# A nanobody against a helix and strand of a glyoxalase-related protein

A leucine projecting from a helix lay at the center of this site, where all three complementarity-determining regions (CDRs) of the starting nanobody converged. It belonged to the target, a glyoxalase-related protein domain-containing protein from Enterobacterales. Every structure here was predicted, and every judgment of binding was computed from those models rather than measured.

Target sequence: MSHTENNDNLLCTRIEALKLTAVQDSIKQVITGFVVEGQLDITQLKLHAHLLRKKLQAEGTTLKTTHAQELVACKHGFRNWQAAIVGLKP

Starting nanobody, numbered sequentially along its chain: QWQLVESGGGLVQAGGSLRLSCTASGFTVSRYIMAWYRQTAGNEREWVAFITPGGSIVYAKSVKGRFTISRDNAKNTVYLQMNSLKPEDTAVYYCATIELSEGGEDEFEYWGQGTPVTVSS

The two are predicted to dock like this:
Amino acid sequence: MSHTENNDNLLCTRIEALKLTAVQDSIKQVITGFVVEGQLDITQLKLHAHLLRKKLQAEGTTLKTTHAQELVACKHGFRNWQAAIVGLKP
Amino acid sequence: QWQLVESGGGLVQAGGSLRLSCTASGFTVSRYIMAWYRQTAGNEREWVAFITPGGSIVYAKSVKGRFTISRDNAKNTVYLQMNSLKPEDTAVYYCATIELSEGGEDEFEYWGQGTPVTVSS
Repeated sequence: MSHTENNDNLLCTRIEALKLTAVQDSIKQVITGFVVEGQLDITQLKLHAHLLRKKLQAEGTTLKTTHAQELVACKHGFRNWQAAIVGLKP
Repeated sequence: QWQLVESGGGLVQAGGSLRLSCTASGFTVSRYIMAWYRQTAGNEREWVAFITPGGSIVYAKSVKGRFTISRDNAKNTVYLQMNSLKPEDTAVYYCATIELSEGGEDEFEYWGQGTPVTVSS
């Protein structure tokens, strides 16, 4: 199984576990819209989580910061937010 | 007091270029996430590009490859170079700062007044 398939499966599994299936398409659309130039850092992932939260809030769905952080971490291939914190520079 | 002043907007033909500037006073741009947003009539503001204190950059998919955000710390100024402009880039462009808390609810901090950009076909 490819790394890309693992990341997609992990994100879908995390969306389901967080009970966010009703907004799954919006989450995927927002997250795929972030185009990083150069090296990823943890500040940028916090920003991505913030932007995801704002978009969903505008659509009527309140998303916790910790849940948004877990989702963006999965999108970038980290098992969870803690792994992203350990693996990325500030 | 904090102030953000955008400039450089105007009317341009499709395919053309503009450079927007955002000069800050009261704070140092390199200490905050600096952002460009844009807004069309009847719609919410949408983000365009961000630059972090560490210099990490992210673009919206619709502008990647055409727009470049940059920062000049000596002039306390952030720029948005917009190339290959399209009519759908027509909007009011806003400079903003963003402050994010580590684990709590984040809050956006400050917006400029905006600079209008019109791209004619």

The binder's Ile33, Phe50 and Leu100 surrounded that leucine, target Leu47. Nearby, binder Ile57 and Tyr59 formed backbone hydrogen bonds with a target strand at Glu37 and Val35. Each variant was built from and compared with the reference, the best design up to that point.

## The helix face and its rim

Changing binder phenylalanine 50 to tryptophan and serine 56 to tyrosine was predicted to weaken binding greatly. Phe50 had rested on target Leu47 and Leu51, while Ser56 had hydrogen-bonded to target Gln39 and Gln44. The larger rings may have crowded the site, but no reliable pose emerged.

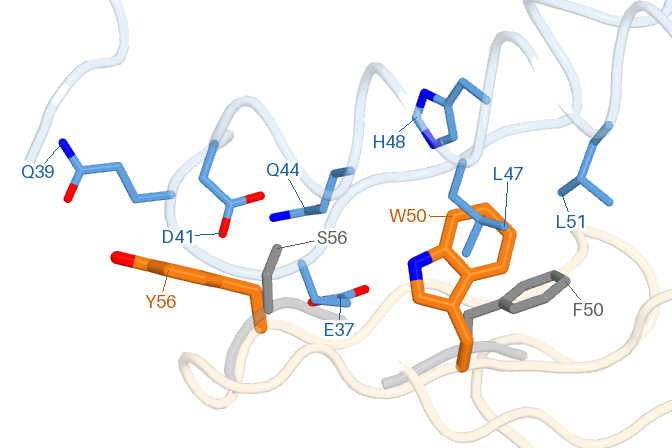
Phenylalanine 50 to tryptophan and serine 56 to tyrosine near target Gln44 and Leu47, with old side chains gray, new ones orange and target residues blue. Only one of the repeated predictions is pictured each time, with dashes for its possible hydrogen bonds; the discussion ignores those that don't recur across predictions.

With isoleucine 33 to leucine and phenylalanine 50 to tyrosine, predicted binding was weaker. Both new residues still met target Leu47, but position 33 lost target Thr43 and position 50 lost target Leu51, suggesting a poorer fit along the helix.

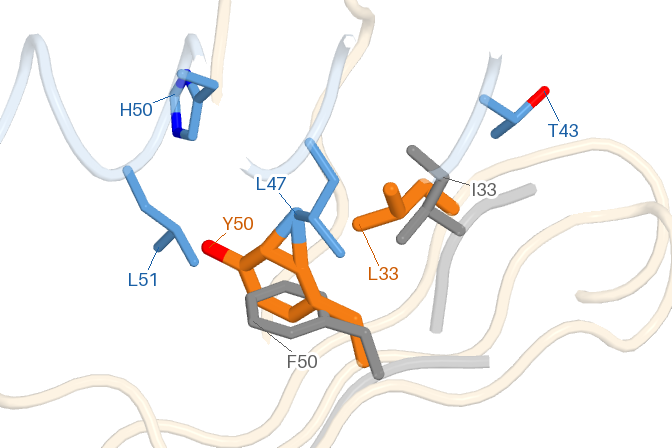
Isoleucine 33 to leucine and phenylalanine 50 to tyrosine beside target Thr43, Leu47 and Leu51.

Glutamate 105 to glutamine with aspartate 106 to histidine left predicted binding about the same. Position 106 gave up its hydrogen bond and packing with target His50, perhaps offset by a new salt bridge from binder Glu107 to target Arg53.

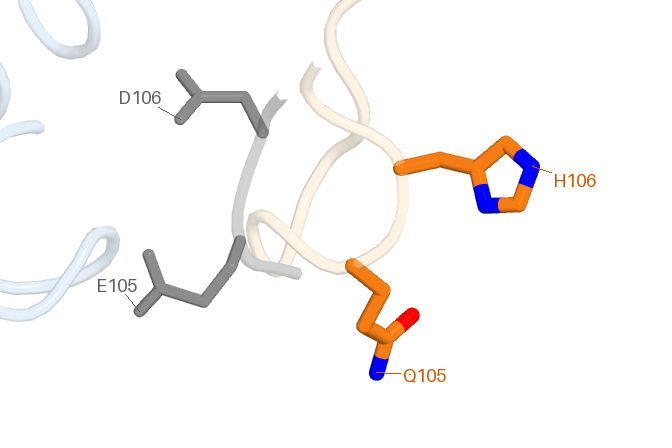
Glutamate 105 to glutamine and aspartate 106 to histidine, with the old binder laid onto the new pose.

Pairing isoleucine 33 to leucine with glutamate 105 to serine was computed to be unfavorable. Leu33 again missed target Thr43, and Ser105 made no lasting contact. Binder Ser56 and Tyr59 also lost their hydrogen bonds to the target backbone.

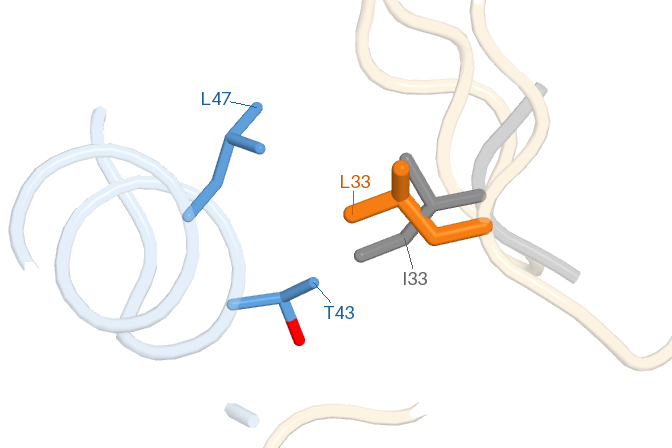
Isoleucine 33 to leucine beside target Thr43 and Leu47.

Phenylalanine 50 to leucine with leucine 100 to isoleucine made predicted binding much weaker. Both original residues had leaned on target Leu47, and the variant could not be placed with confidence. Hydrophobicity alone was apparently insufficient without a matching shape.

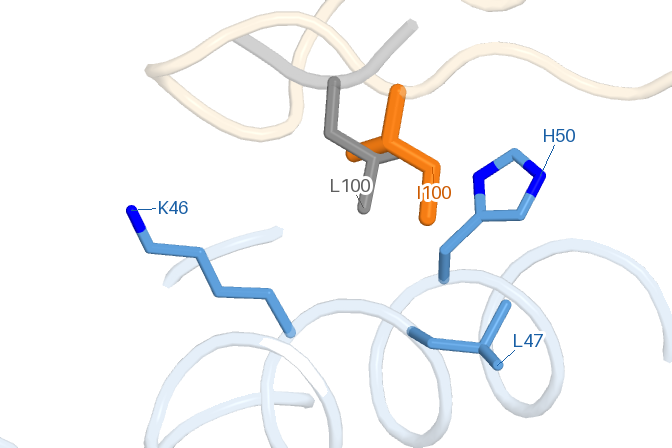
Leucine 100 to isoleucine near target Lys46, Leu47 and His50.

## Between strand and helix, and out to CDR3

Isoleucine 57 to leucine with valine 58 to threonine was predicted to strengthen binding greatly. Leu57 kept the backbone pairing with target Glu37 and added a backbone hydrogen bond to target Gln44. Thr58 preserved valine's packing against target Phe34 and Val35 while hydrogen-bonding to target Gln44 and His48. Threonine resembles valine with a hydroxyl in place of one methyl, which plausibly suited this partly polar pocket. Both substitutions entered the reference.

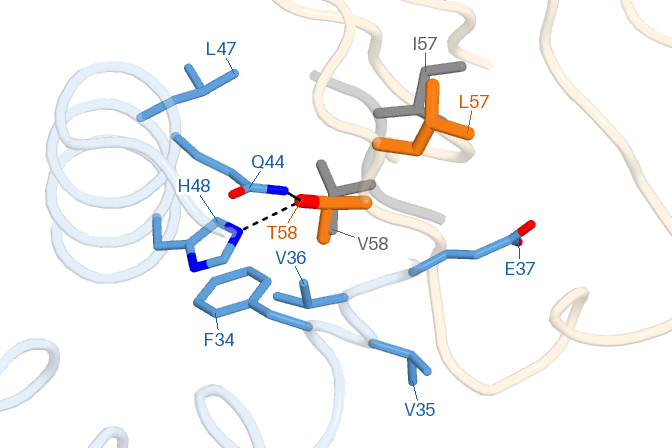
Isoleucine 57 to leucine and valine 58 to threonine among target Phe34, Glu37, Gln44 and His48.

After glutamate 107 to glycine, predicted binding was essentially unchanged. In the reference, Glu107 had lain against target His50 and formed a salt bridge with target Lys54. Glycine barely reached His50, so these contacts probably contributed little on balance.

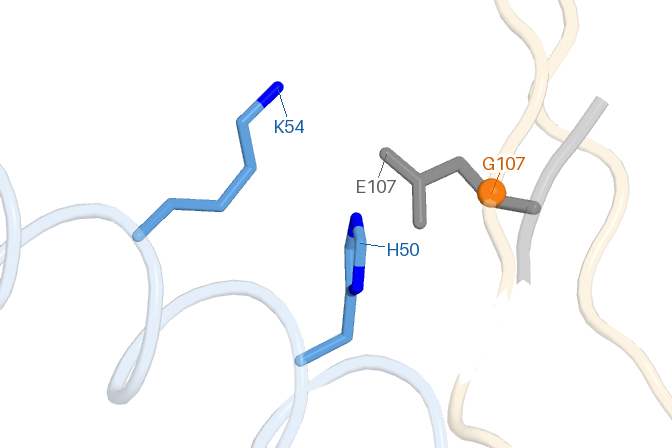
Glutamate 107 to glycine near target His50 and Lys54.

Serine 56 to tyrosine with leucine 100 to phenylalanine was computed to be strongly unfavorable. Tyr56 replaced hydrogen bonds to target Gln39 and Asp41 with packing alone, and Phe100 lost leucine's contact with target Lys46. Either ring could have been responsible.

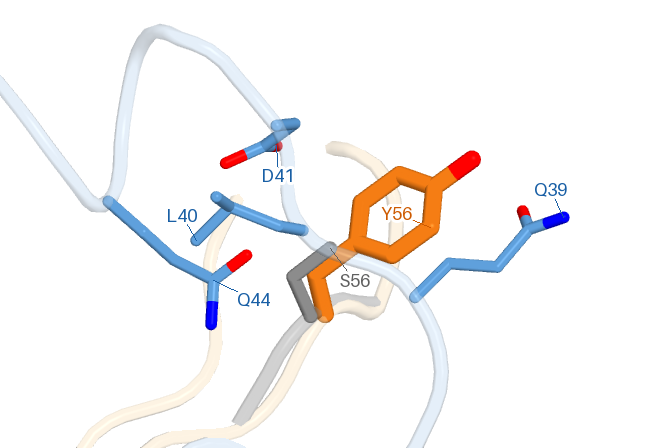
Serine 56 to tyrosine beside target Gln39, Asp41 and Gln44.

On its own, tyrosine 59 to histidine was predicted to weaken binding. The backbone bond to target Val35 survived, but packing against target Glu37 disappeared. The larger tyrosine ring thus seemed to add something beyond strand pairing.

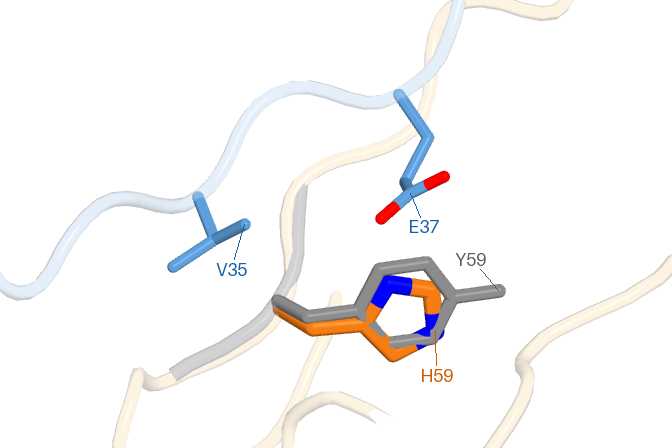
Tyrosine 59 to histidine beside target Val35 and Glu37.

Threonine 58 to tyrosine with glutamate 102 to glycine gave far weaker predicted binding. Position 58 lost its hydrogen bonds to target Gln44 and His48, and position 102 lost its backbone bond to target Lys46. The whole binder shifted, possibly because the ring could not fit in threonine's place.

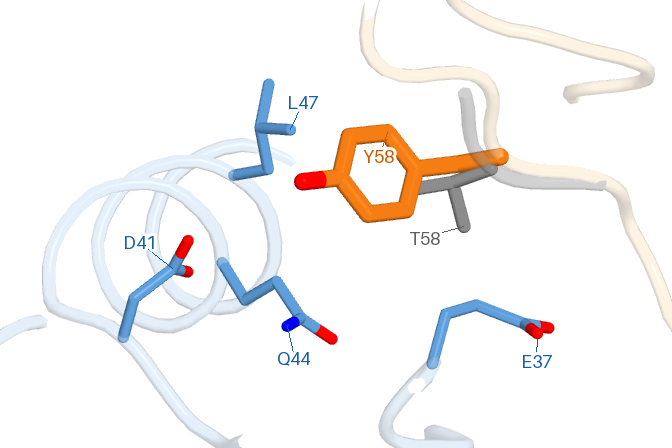
Threonine 58 to tyrosine near target Glu37, Gln44 and Leu47, with the old binder laid onto the new pose.

The single substitution threonine 58 to arginine was computed to be highly unfavorable. The modelled pose was too uncertain to interpret, but a long, charged side chain was probably hard to accommodate where threonine had nestled between target Phe34 and His48.

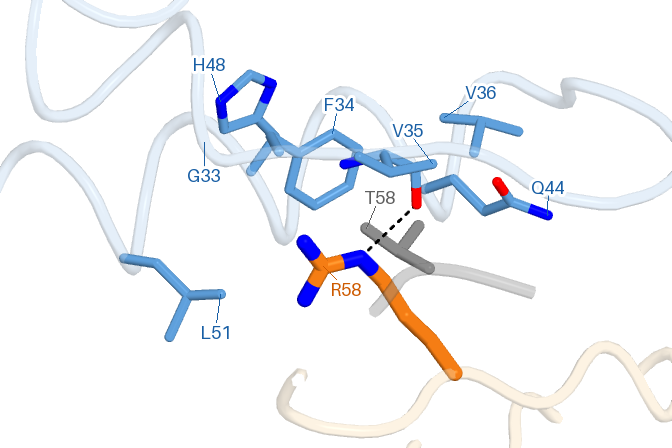
Threonine 58 to arginine near target Phe34, Gln44 and His48.

Phenylalanine 50 to tyrosine with leucine 57 to serine was predicted to weaken binding sharply. Tyr50 gained a hydrogen bond to target His48 but again lost target Leu51. Ser57 kept the backbone pairing with target Glu37 while losing its packing there and its bond to target Gln44. The added hydrogen bond evidently did not repay the losses.

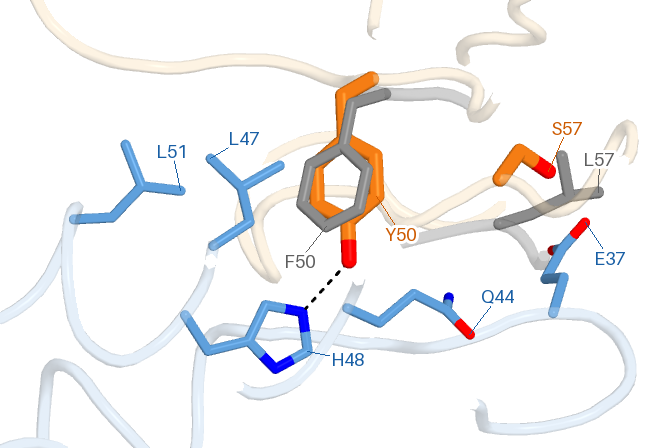
Phenylalanine 50 to tyrosine and leucine 57 to serine beside target Glu37, His48 and Leu51.

With phenylalanine 50 to arginine and serine 56 to aspartate, predicted binding was much weaker. No dependable pose was obtained. Arginine may have brought charge against target Leu47 and Leu51, and aspartate may have repelled target Asp41, serine's former partner.

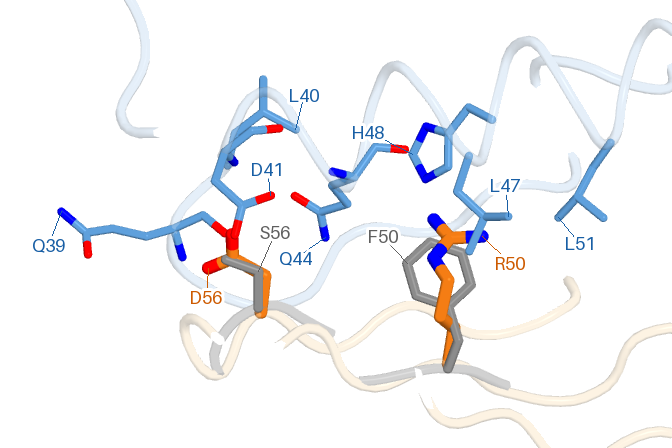
Phenylalanine 50 to arginine and serine 56 to aspartate near target Asp41, Leu47 and Leu51, with the variant laid onto the earlier pose.

## CDR3 beside target His50

Aspartate 106 to leucine was computed to be favorable. Aspartate had held no steady contact in the reference, whereas leucine settled against target His50, whose ring offers a flat surface for a nonpolar side chain. Binder Leu100 and Glu107 lost their packing there, while binder Glu105 gained a salt bridge to target Arg53 and a hydrogen bond to target Thr65. Part of the benefit may therefore have come from reseating the loop. This variant became the reference.

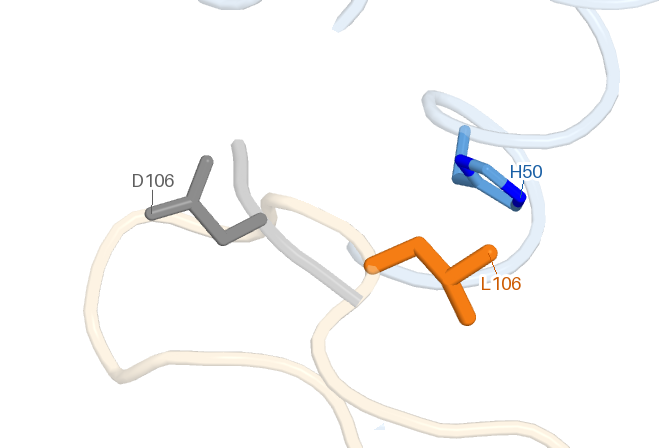
Aspartate 106 to leucine beside target His50.

## CDR2 around target Gln44 and His48

Leucine 57 to histidine with glutamate 109 to tyrosine made little difference to predicted binding, and neither was retained. His57 lost its pairing and packing with target Glu37, while Tyr109 only grazed the helix. The contacts did not explain why this was tolerated.

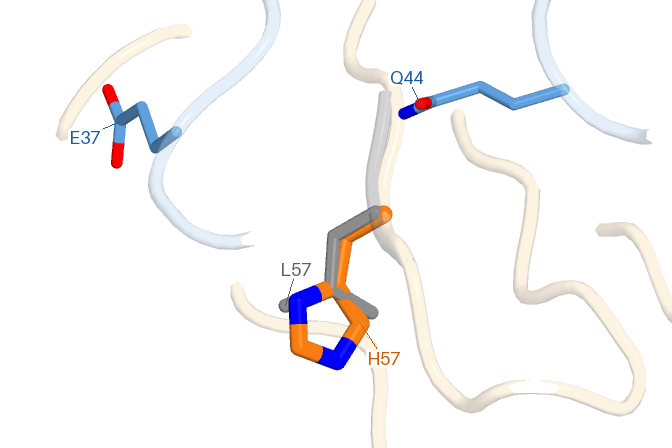
Leucine 57 to histidine near target Glu37 and Gln44.

Threonine 52 to histidine with threonine 58 to leucine was predicted to weaken binding. His52 kept contact with target Thr43 but lost the hydrogen bond to target Asp41. Leu58 found hydrophobic neighbors, yet its side chain could not hydrogen-bond to target Gln44 or His48. Either polar loss may have mattered.

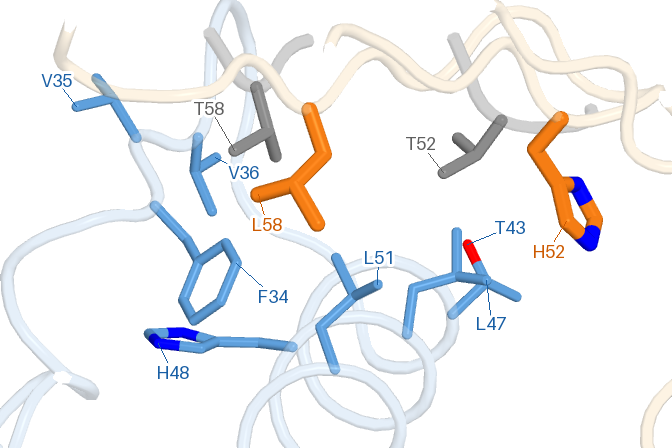
Threonine 52 to histidine and threonine 58 to leucine among target Phe34, Thr43 and His48.

For threonine 58 to valine with serine 101 to aspartate, predicted binding was weaker. Val58 still touched target Phe34 and Gln44 but made no hydrogen bonds, and position 101 merely brushed target Lys46 before and after. The missing hydroxyl was the likelier cause, although it was not tested alone.

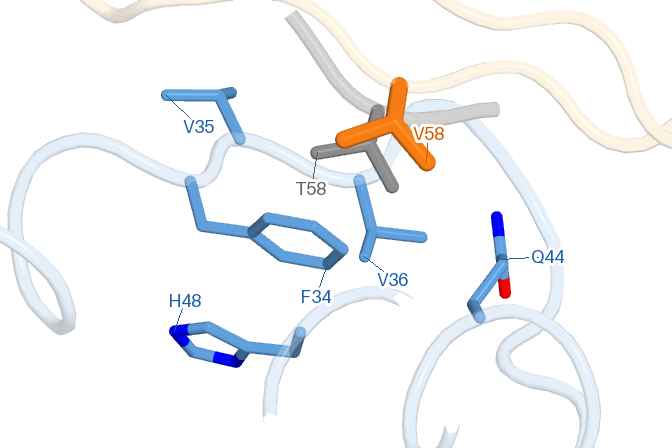
Threonine 58 to valine near target Phe34, Gln44 and His48.

Threonine 52 to tyrosine with serine 56 to glycine was predicted to strengthen binding. Tyr52 gave up target Asp41, stayed against target Thr43 and Gln44, and reached farther to touch Leu47 and hydrogen-bond to His48. Gly56 shed serine's hydrogen bonds, and binder Leu57 and Thr58 lost theirs to target Gln44. Glycine may have made room for the ring, but the two effects could not be separated. Both substitutions were kept.

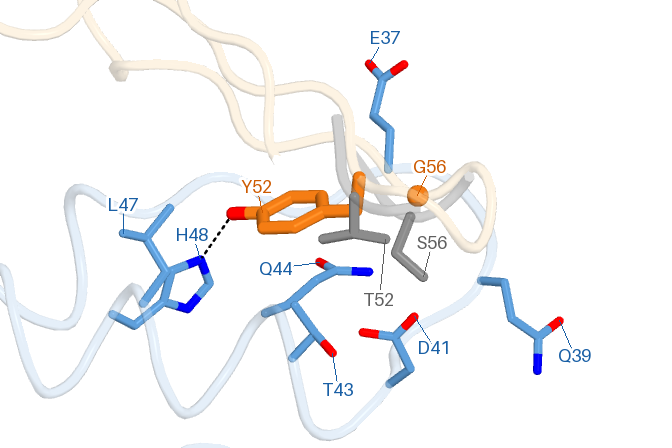
Threonine 52 to tyrosine and serine 56 to glycine among target Asp41, Gln44, Leu47 and His48.

## The whole interface

That variant was the best overall, with far stronger predicted binding than the start and a confidently modelled interface. It carried Tyr52, Gly56, Leu57, Thr58 and Leu106.

Final sequence: QWQLVESGGGLVQAGGSLRLSCTASGFTVSRYIMAWYRQTAGNEREWVAFIYPGGGLTYAKSVKGRFTISRDNAKNTVYLQMNSLKPEDTAVYYCATIELSEGGELEFEYWGQGTPVTVSS

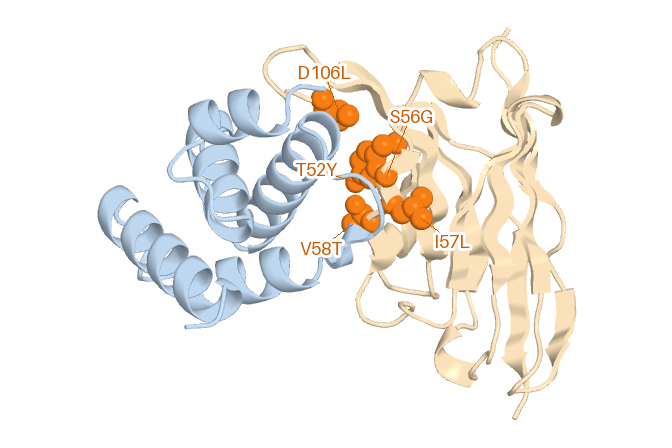
The final complex, with the target pale blue, the binder pale orange and side chains that differ from the start as orange spheres.

The predictions favored a closely fitted hydrophobic cover over target Leu47, supplied by binder Ile33, Phe50, Ile98 and Leu100, with framework Trp47 against target Phe34 and Leu51. Along the strand, binder positions 57 and 59 paired with the target backbone, and tyrosine was preferred to histidine at 59. Near target His48, the models favored hydroxyl groups: a compact threonine at binder position 58, and a tyrosine at 52 accompanied by glycine at 56. Beside target His50, they preferred nonpolar leucine to aspartate at binder position 106, while the charge at 107 appeared dispensable.

The predictions argued against arginine at binder position 58 and, from paired substitutions only, against tyrosine, leucine or valine there. Paired variants likewise cautioned against replacing Phe50, or placing leucine at 33, isoleucine or phenylalanine at 100, or tyrosine or aspartate at 56.